Engineer: How does a binder grip a surface where acidic side chains cluster beside polar amides and a bulky tryptophan? That is the problem at this site on a secondary thiamine-phosphate synthase enzyme.

The target sequence is: MKIYQTTLAFHTSNRGTFNITDDIDDVIAESDISIGLCHVFCQHTSASLIVTENADPTVRQDIEYWMKKNVIDGDRNFHHNYEGDDDMSGHIRTILTETSHTLPISNGELNLGTWQGLFLYEHRIGRFNRQVIVTIQGE

The starting nanobody is: QVQLQESGGGLVQAGGSLRLSCAASGNERRRRLIGWYRQAPGKEREFVAAISDGGETKYADSVKGRFTISRDNAKNTVYLQMNSLKPEDTAVYYCASVFQSYWGQGTQVTVSS

Structure prediction before any mutation:
Amino acid sequence: MKIYQTTLAFHTSNRGTFNITDDIDDVIAESDISIGLCHVFCQHTSASLIVTENADPTVRQDIEYWMKKNVIDGDRNFHHNYEGDDDMSGHIRTILTETSHTLPISNGELNLGTWQGLFLYEHRIGRFNRQVIVTIQGE
Amino acid sequence: QVQLQESGGGLVQAGGSLRLSCAASGNERRRRLIGWYRQAPGKEREFVAAISDGGETKYADSVKGRFTISRDNAKNTVYLQMNSLKPEDTAVYYCASVFQSYWGQGTQVTVSS
Repeated sequence: MKIYQTTLAFHTSNRGTFNITDDIDDVIAESDISIGLCHVFCQHTSASLIVTENADPTVRQDIEYWMKKNVIDGDRNFHHNYEGDDDMSGHIRTILTETSHTLPISNGELNLGTWQGLFLYEHRIGRFNRQVIVTIQGE
Repeated sequence: QVQLQESGGGLVQAGGSLRLSCAASGNERRRRLIGWYRQAPGKEREFVAAISDGGETKYADSVKGRFTISRDNAKNTVYLQMNSLKPEDTAVYYCASVFQSYWGQGTQVTVSS
């Protein structure tokens, strides 16, 4: 039984989804672990992780539409508004999605379904630096 | 790293056919799932079709029944057979790894009336 852990840094360019599946597979390759579990943890309160359809970007466009419609930037009833209209909505979006995922490893790579990708979901508008901890346990 | 190169674009009359090719090389894992995307002038790039190394396919609704994606794993090439072409299919067609980390330079398809 081996454990491997590292931190990845991502530079996000704006609110949106960024496919990080290949980056996680590279970490798995570095770990020399071929079967086990990969835990991914986003170290932020306004960015998160989602597993969703990877080929047709309209899926993620519709997810963002839903988020904008249901989590209003700058809602007048928000008390937390010092850092711009997207700050409190970013926190809520993060609660509505996942801060972490545990994903299967088989044959030295993520064993996702054909149409599944792992995405970093940046909820803030503008440029941010986001850290994701990857912990791999297996054989 | 993955390198992708499209070919087979051109000018064709409405109702006609074209076959696009995408030659892929480099990291085998990252080219297992290849897709075609297109961008018309002034519009956003949109999904057309994708295929896995095992032959599983997905199509945009706008091309179902007219376009067929296929691959030859021995030649590391993905094809897009486009039949019953319409003027609205006019666009630059790109092949890409599904995670969209690697893109070709594109091939122009122009469908005239």

Analyst: Every structure here is model-generated, and every effect on binding is predicted from those interfaces, not measured. Numbering runs sequentially along each chain, with no antibody scheme.

At the start, the nanobody's CDR1 loop uses Arg29, Arg30 and Arg32 to form salt bridges with an acidic patch, the target's Asp22, Asp25, Asp26 and Glu109. Binder Leu33 and the CDR2 residues Ala50, Glu56 and Lys58 surround target Trp115. In CDR3, Val98 and Phe99 rest against target Asn54 and nearby residues. This design is our first template, the running best on which each round's mutations are made.

Engineer: What happens with valine in place of Ala50, in CDR2?

Analyst: It is predicted to bind worse, so alanine stays. Valine keeps alanine's contact with target Trp115 and also reaches Ala55, but binder Glu56 loses its hydrogen bond to Trp115. The branched side chain may disturb the fit around that ring.

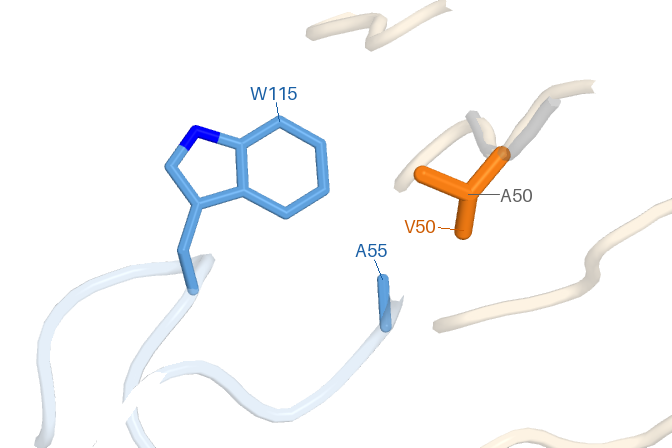
Valine (new, orange) in place of Ala50 (old, gray), with target Ala55 and Trp115 in blue. Dashes in these pictures mark polar contacts in a single prediction; the description keeps to bonds found in a majority of the models.

Engineer: And tyrosine in place of Ala50?

Analyst: That design is predicted to bind far worse, and the template stands. The model cannot place it reliably, so there are no new contacts to interpret. Since valine also does worse than alanine, I infer that there is little room beside target Trp115.

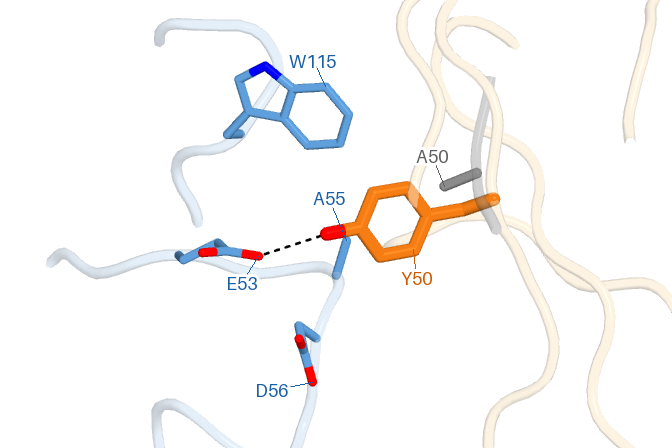
Tyrosine in place of Ala50, with target Glu53, Ala55, Asp56 and Trp115.

Engineer: What about lysine in place of both Arg29 and Arg30, alanine in place of Thr57, and glycine in place of Phe99, spanning all three CDRs?

Analyst: Predicted binding is about the same, and none is kept. Lys29 lacks arginine's salt bridges to target Asp25 and Asp26, but still touches Glu109 and hydrogen-bonds to the Asn107 backbone. Lys30 keeps the bridge to target Asp26 and lets go of Asp22. Position 57 grazes target Trp115 either way, while Gly99 gives up nearly all of phenylalanine's packing. Gains and losses may cancel, but this round cannot separate them.

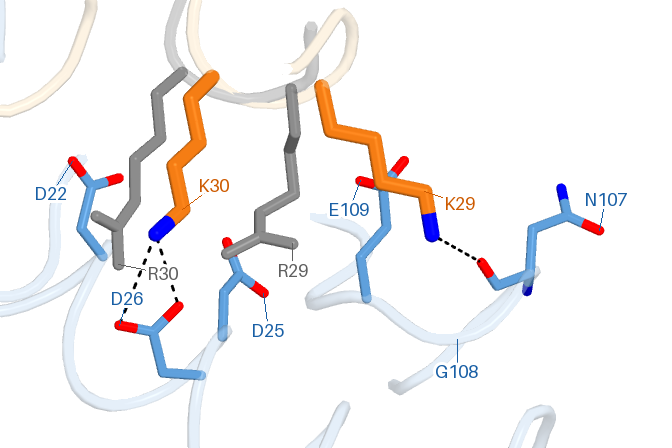
Lysine in place of Arg29 and Arg30, with target Asp22, Asp25, Asp26, Asn107 and Glu109.

Engineer: How does asparagine in place of Phe99 fare, in CDR3?

Analyst: It is predicted to bind better and becomes the template. Phenylalanine lies against target Asn19, Thr21, Asp22 and Asn54, all polar. Asparagine packs against just Asn19 and Thr21, but adds a hydrogen bond to Asn19. An amide probably suits this patch because it offers polar partners that a phenyl ring cannot.

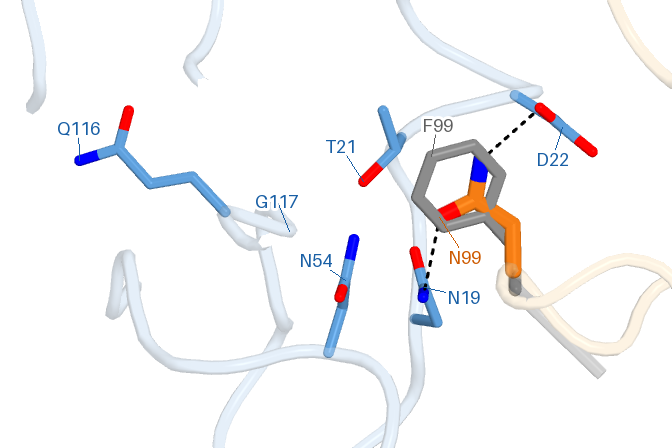
Asparagine in place of Phe99, with target Asn19, Thr21, Asp22 and Asn54.

Engineer: What does glutamine in place of Glu56 do in CDR2?

Analyst: It leaves predicted binding essentially unchanged, so glutamate remains. Glutamate packs against and hydrogen-bonds to both target Thr114 and Trp115, whereas glutamine does so only with Thr114. Neither the charge nor the bond to Trp115 appears essential.

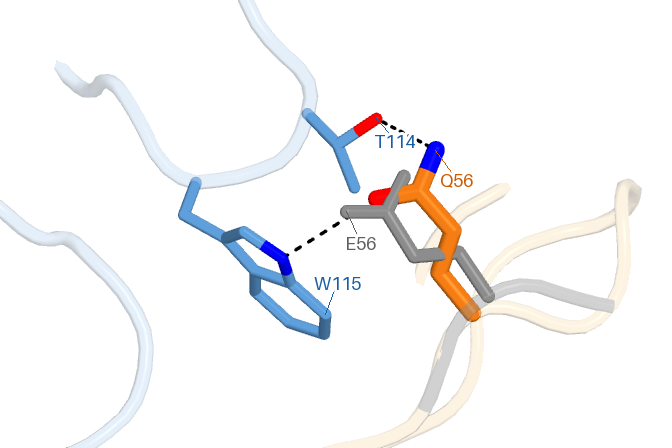
Glutamine in place of Glu56, with target Thr114 and Trp115.

Engineer: And isoleucine in place of Lys58, in the same loop?

Analyst: The prediction is about level with the template, which keeps lysine. Isoleucine preserves the packing against target Trp115 but loses Glu53, and binder Leu33 slips off Trp115. Lysine's hydrocarbon stem may be what serves here, something isoleucine can also supply.

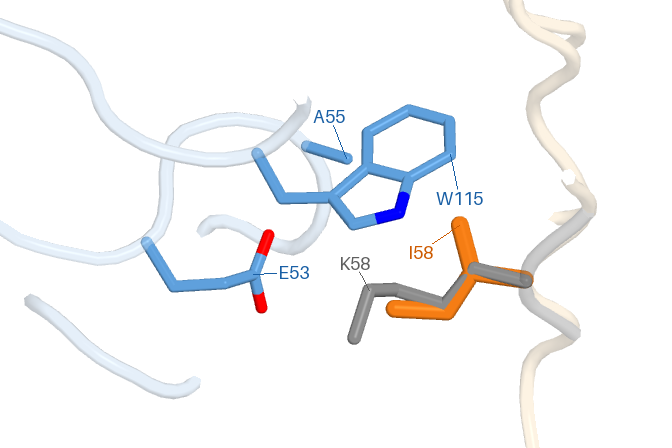
Isoleucine in place of Lys58, with target Glu53, Ala55 and Trp115.

Engineer: What comes of aspartate in place of Ser52, also in CDR2?

Analyst: It is predicted to bind about equally well and is not adopted. Serine only brushes target Thr114, while aspartate presses against it and forms a hydrogen bond. The cost of stripping water from a carboxylate may offset that new bond.

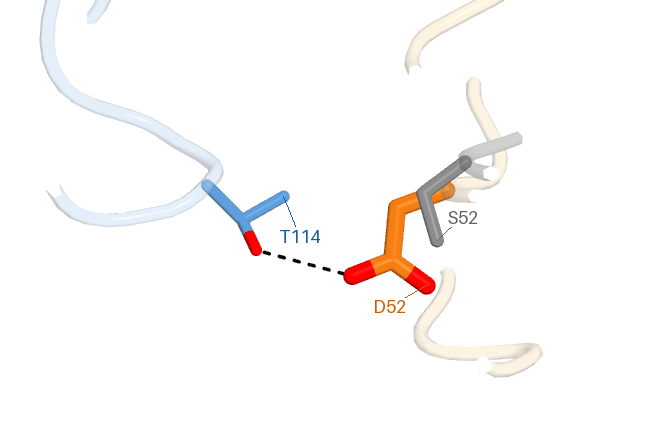
Aspartate in place of Ser52, with target Thr114.

Engineer: In CDR1, what about proline in place of Leu33?

Analyst: This one is predicted to bind worse, so leucine stays. Leucine touches target Thr114 and Trp115, and proline only Trp115. Along the loop, binder Arg29 loses its hold on target Asp25 and Glu109, while binder Arg32 gains salt bridges to Asp22 and Asp25. Proline restricts the backbone, so it may be reshaping CDR1 unfavorably.

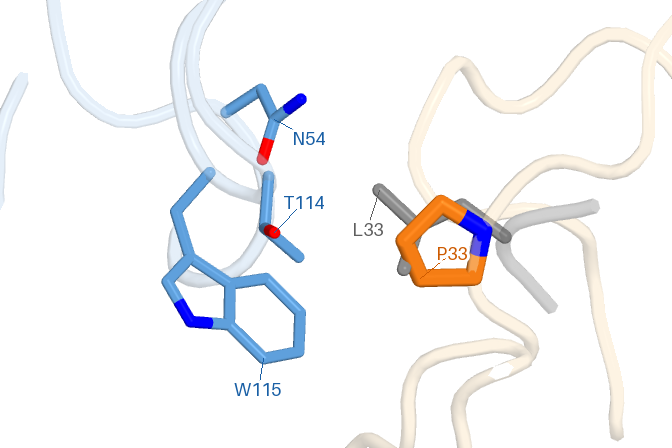
Proline in place of Leu33, with target Asn54, Thr114 and Trp115.

Engineer: How does CDR2 respond to tyrosine in place of Glu56?

Analyst: Predicted binding hardly moves, and the template is unchanged. Tyrosine merely skims target Thr114 and Trp115, without glutamate's hydrogen bonds, and binder Arg29 loses its bridge to target Asp25. This suggests that glutamate's bonds bring little net benefit.

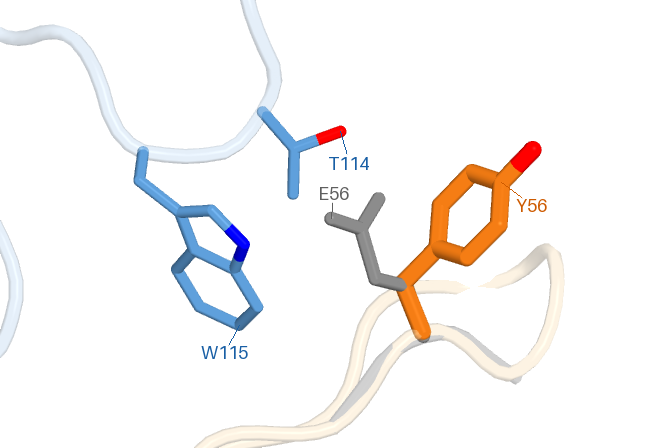
Tyrosine in place of Glu56, with target Thr114 and Trp115.

Engineer: Take phenylalanine in place of Arg30 and glutamate in place of Leu33 in CDR1, asparagine in place of Lys58 in CDR2, and glycine in place of Ser101 in CDR3. What follows?

Analyst: The combination is predicted to bind far worse and is dropped. Phe30 still touches target Asp22 but cannot make arginine's salt bridges to Asp22 and Asp26. Glu33 and Asn58 both stay against target Trp115, losing Thr114 and Glu53 respectively. Gly101 loses serine's hydrogen bond to target Asp22. Removing two positive charges and adding a negative one plausibly hurts against an acidic site, though no single mutation can be blamed.

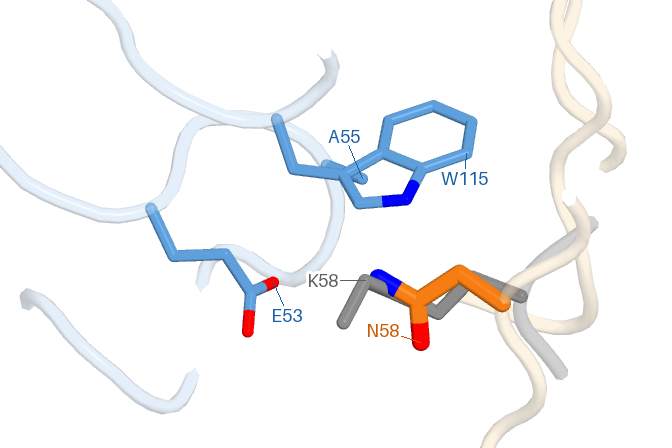
Asparagine in place of Lys58, with target Glu53, Ala55 and Trp115.

Engineer: What about isoleucine in place of Glu56, in CDR2?

Analyst: It is predicted to bind much as the template does, so it is left out. Isoleucine rests on target Trp115 with neither of glutamate's hydrogen bonds. Binder Arg29 meanwhile trades target Asp25 for a hydrogen bond to the Gly108 backbone. Position 56 seems to accept quite different chemistries.

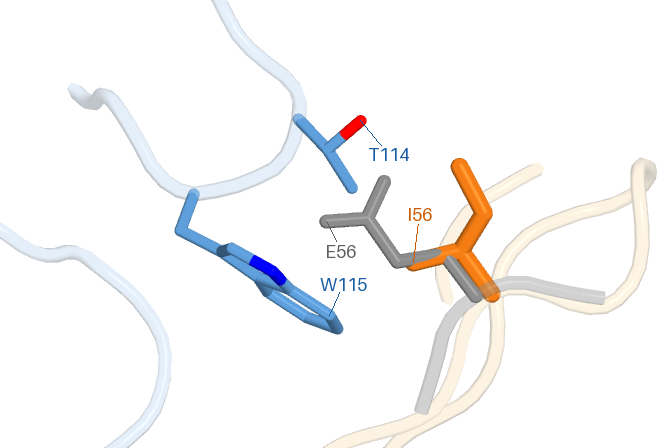
Isoleucine in place of Glu56, with target Thr114 and Trp115.

Engineer: And serine in place of Gln100, in CDR3?

Analyst: With serine the nanobody is predicted to bind better, so it joins Asn99 in the template. Glutamine has only glancing contact with target Asn54, Ala55 and Arg60. Serine settles against target Asp22, and binder Asn99 gains a backbone-to-backbone hydrogen bond with that residue. The smaller side chain probably lets CDR3 seat more closely, outweighing the packing lost between binder Arg29 and target Glu109, and between binder Leu33 and target Thr114.

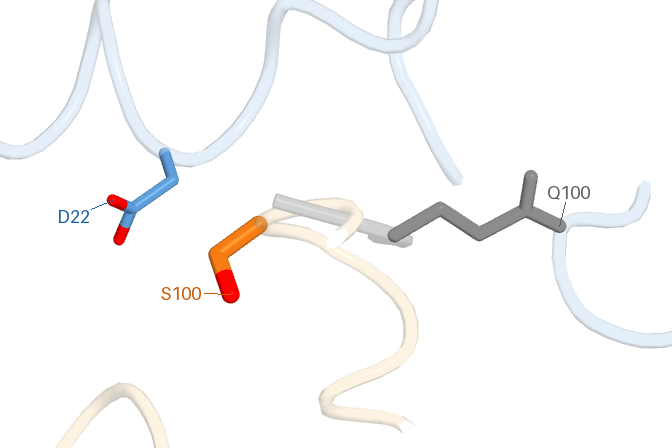
Serine in place of Gln100, with target Asp22 and the old binder laid onto the new pose.

Engineer: What results from histidine in place of Arg30 and threonine in place of Arg31 in CDR1, aspartate in place of Glu56 in CDR2, and isoleucine in place of Val98 in CDR3?

Analyst: The design is predicted to bind better, and all four enter the template. His30 exchanges salt bridges to target Asp22 and Asp26 for packing against both and a hydrogen bond to Asp26. Position 31 makes no lasting contact before or after. Binder Asp56 retains only the hydrogen bond to target Thr114. Ile98 keeps valine's contact with target Asn54, adding Ala55 and a backbone hydrogen bond to Asn19.

Binder Arg29 also shifts, giving up bridges to target Asp22 and Asp26 and packing against Asp25. It now lies against target Ala29 and hydrogen-bonds to the backbones of Asp25 and Gly108. A closer fit in CDR1 or CDR3 could explain the gain, but the credit cannot be divided.

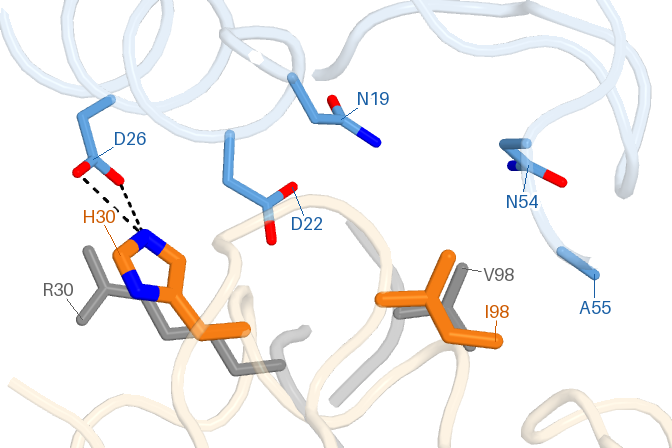
Isoleucine in place of Val98 and histidine in place of Arg30, with target Asn19, Asp22, Asp26, Asn54 and Ala55.

Engineer: How does tyrosine in place of Arg29 fare, in CDR1?

Analyst: It is predicted to bind worse, so arginine is retained. The salt bridge to target Asp25, the backbone hydrogen bonds and the contact with target Ala29 all disappear, leaving tyrosine faintly touching Asp22 and Glu109. A long, positive side chain seems to suit this acidic patch, consistent with lysine being tolerated in the earlier combination.

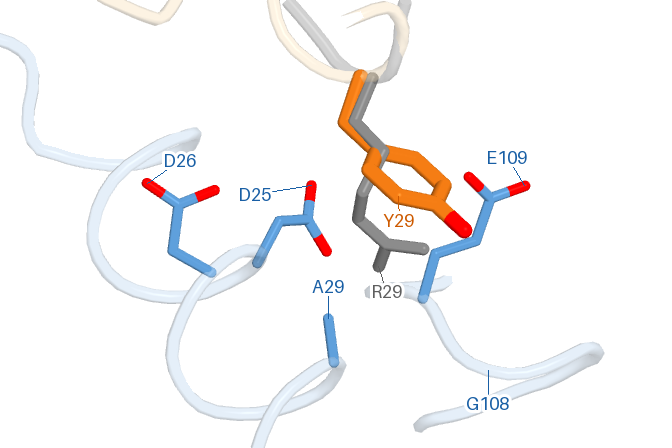
Tyrosine in place of Arg29, with target Asp25, Asp26, Ala29, Gly108 and Glu109.

Engineer: What about serine in place of Thr57, in CDR2?

Analyst: No real change in binding is predicted, and threonine stays. Both only graze target Trp115, so threonine's extra methyl group appears to contribute little.

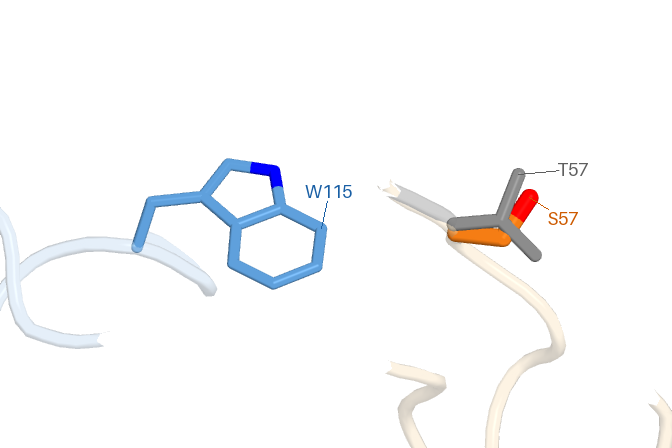
Serine in place of Thr57, with target Trp115.

Engineer: And alanine in place of Ser52, in that loop?

Analyst: Predicted binding is similar, and the template keeps serine. Either residue scarcely reaches target Thr114, which suggests that the hydroxyl is dispensable.

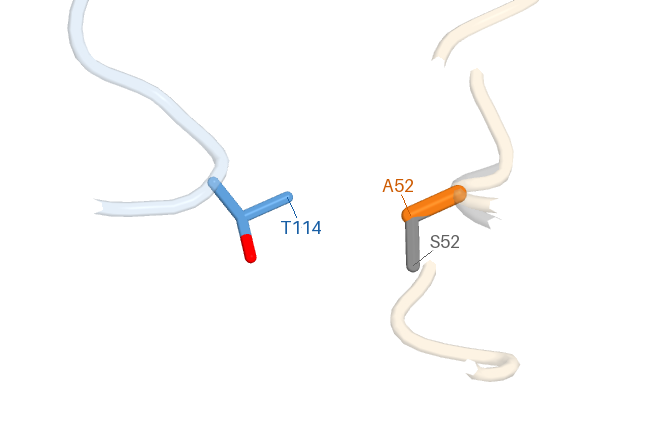
Alanine in place of Ser52, with target Thr114.

Engineer: What does tryptophan in place of Thr57 do?

Analyst: It is predicted to bind about the same and is not carried forward. Despite its bulk, tryptophan engages target Trp115 as lightly as threonine does. This CDR2 side chain probably points away from the interface.

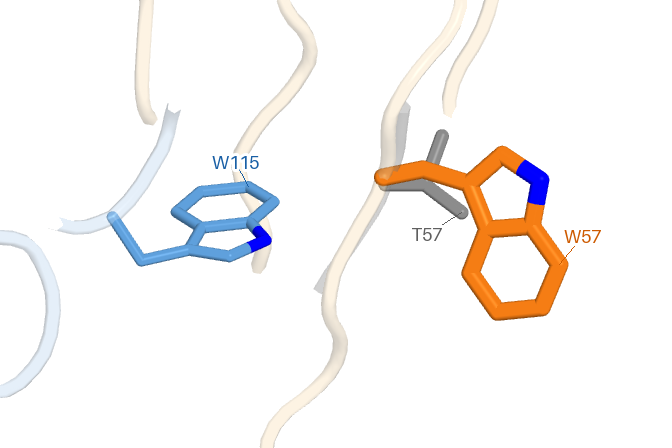
Tryptophan in place of Thr57, with target Trp115.

Engineer: Which design comes out best overall?

Analyst: The one carrying His30, Thr31, Asp56, Ile98, Asn99 and Ser100. It is predicted to bind far better than the start, and its interface is modelled with confidence.

Its sequence is: QVQLQESGGGLVQAGGSLRLSCAASGNERHTRLIGWYRQAPGKEREFVAAISDGGDTKYADSVKGRFTISRDNAKNTVYLQMNSLKPEDTAVYYCASINSSYWGQGTQVTVSS

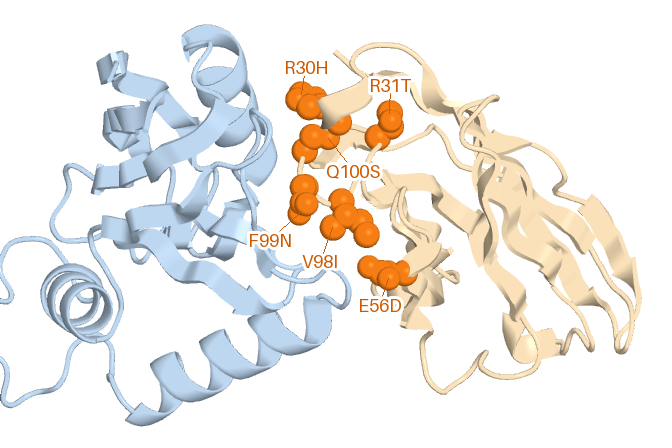
The whole final complex, with the target pale blue, the binder pale orange and side chains that differ from the start as orange spheres.

Engineer: So what does this target want from a binder?

Analyst: The predictions favor positive side chains at binder positions 29 and 32, facing target Asp25 and Glu109, and a hydrogen-bond donor at 30 for Asp26. In CDR3 they favor an aliphatic residue at 98 against target Asn54 and Ala55, an amide at 99 for Asn19, and a small residue at 100 beside Asp22.

Around target Trp115, they favor a small Ala50, with Leu33 and the side chain at 58 supplying packing. Framework Tyr37 and Phe47 meet target Ala55, though neither is varied here. Binder positions 52, 56 and 57 tolerate substitution, with no predicted gain from any single mutation. The predictions argue against bulk at 50, proline at 33, tyrosine at 29, and combinations that strip salt bridges while adding negative charge opposite this acidic surface.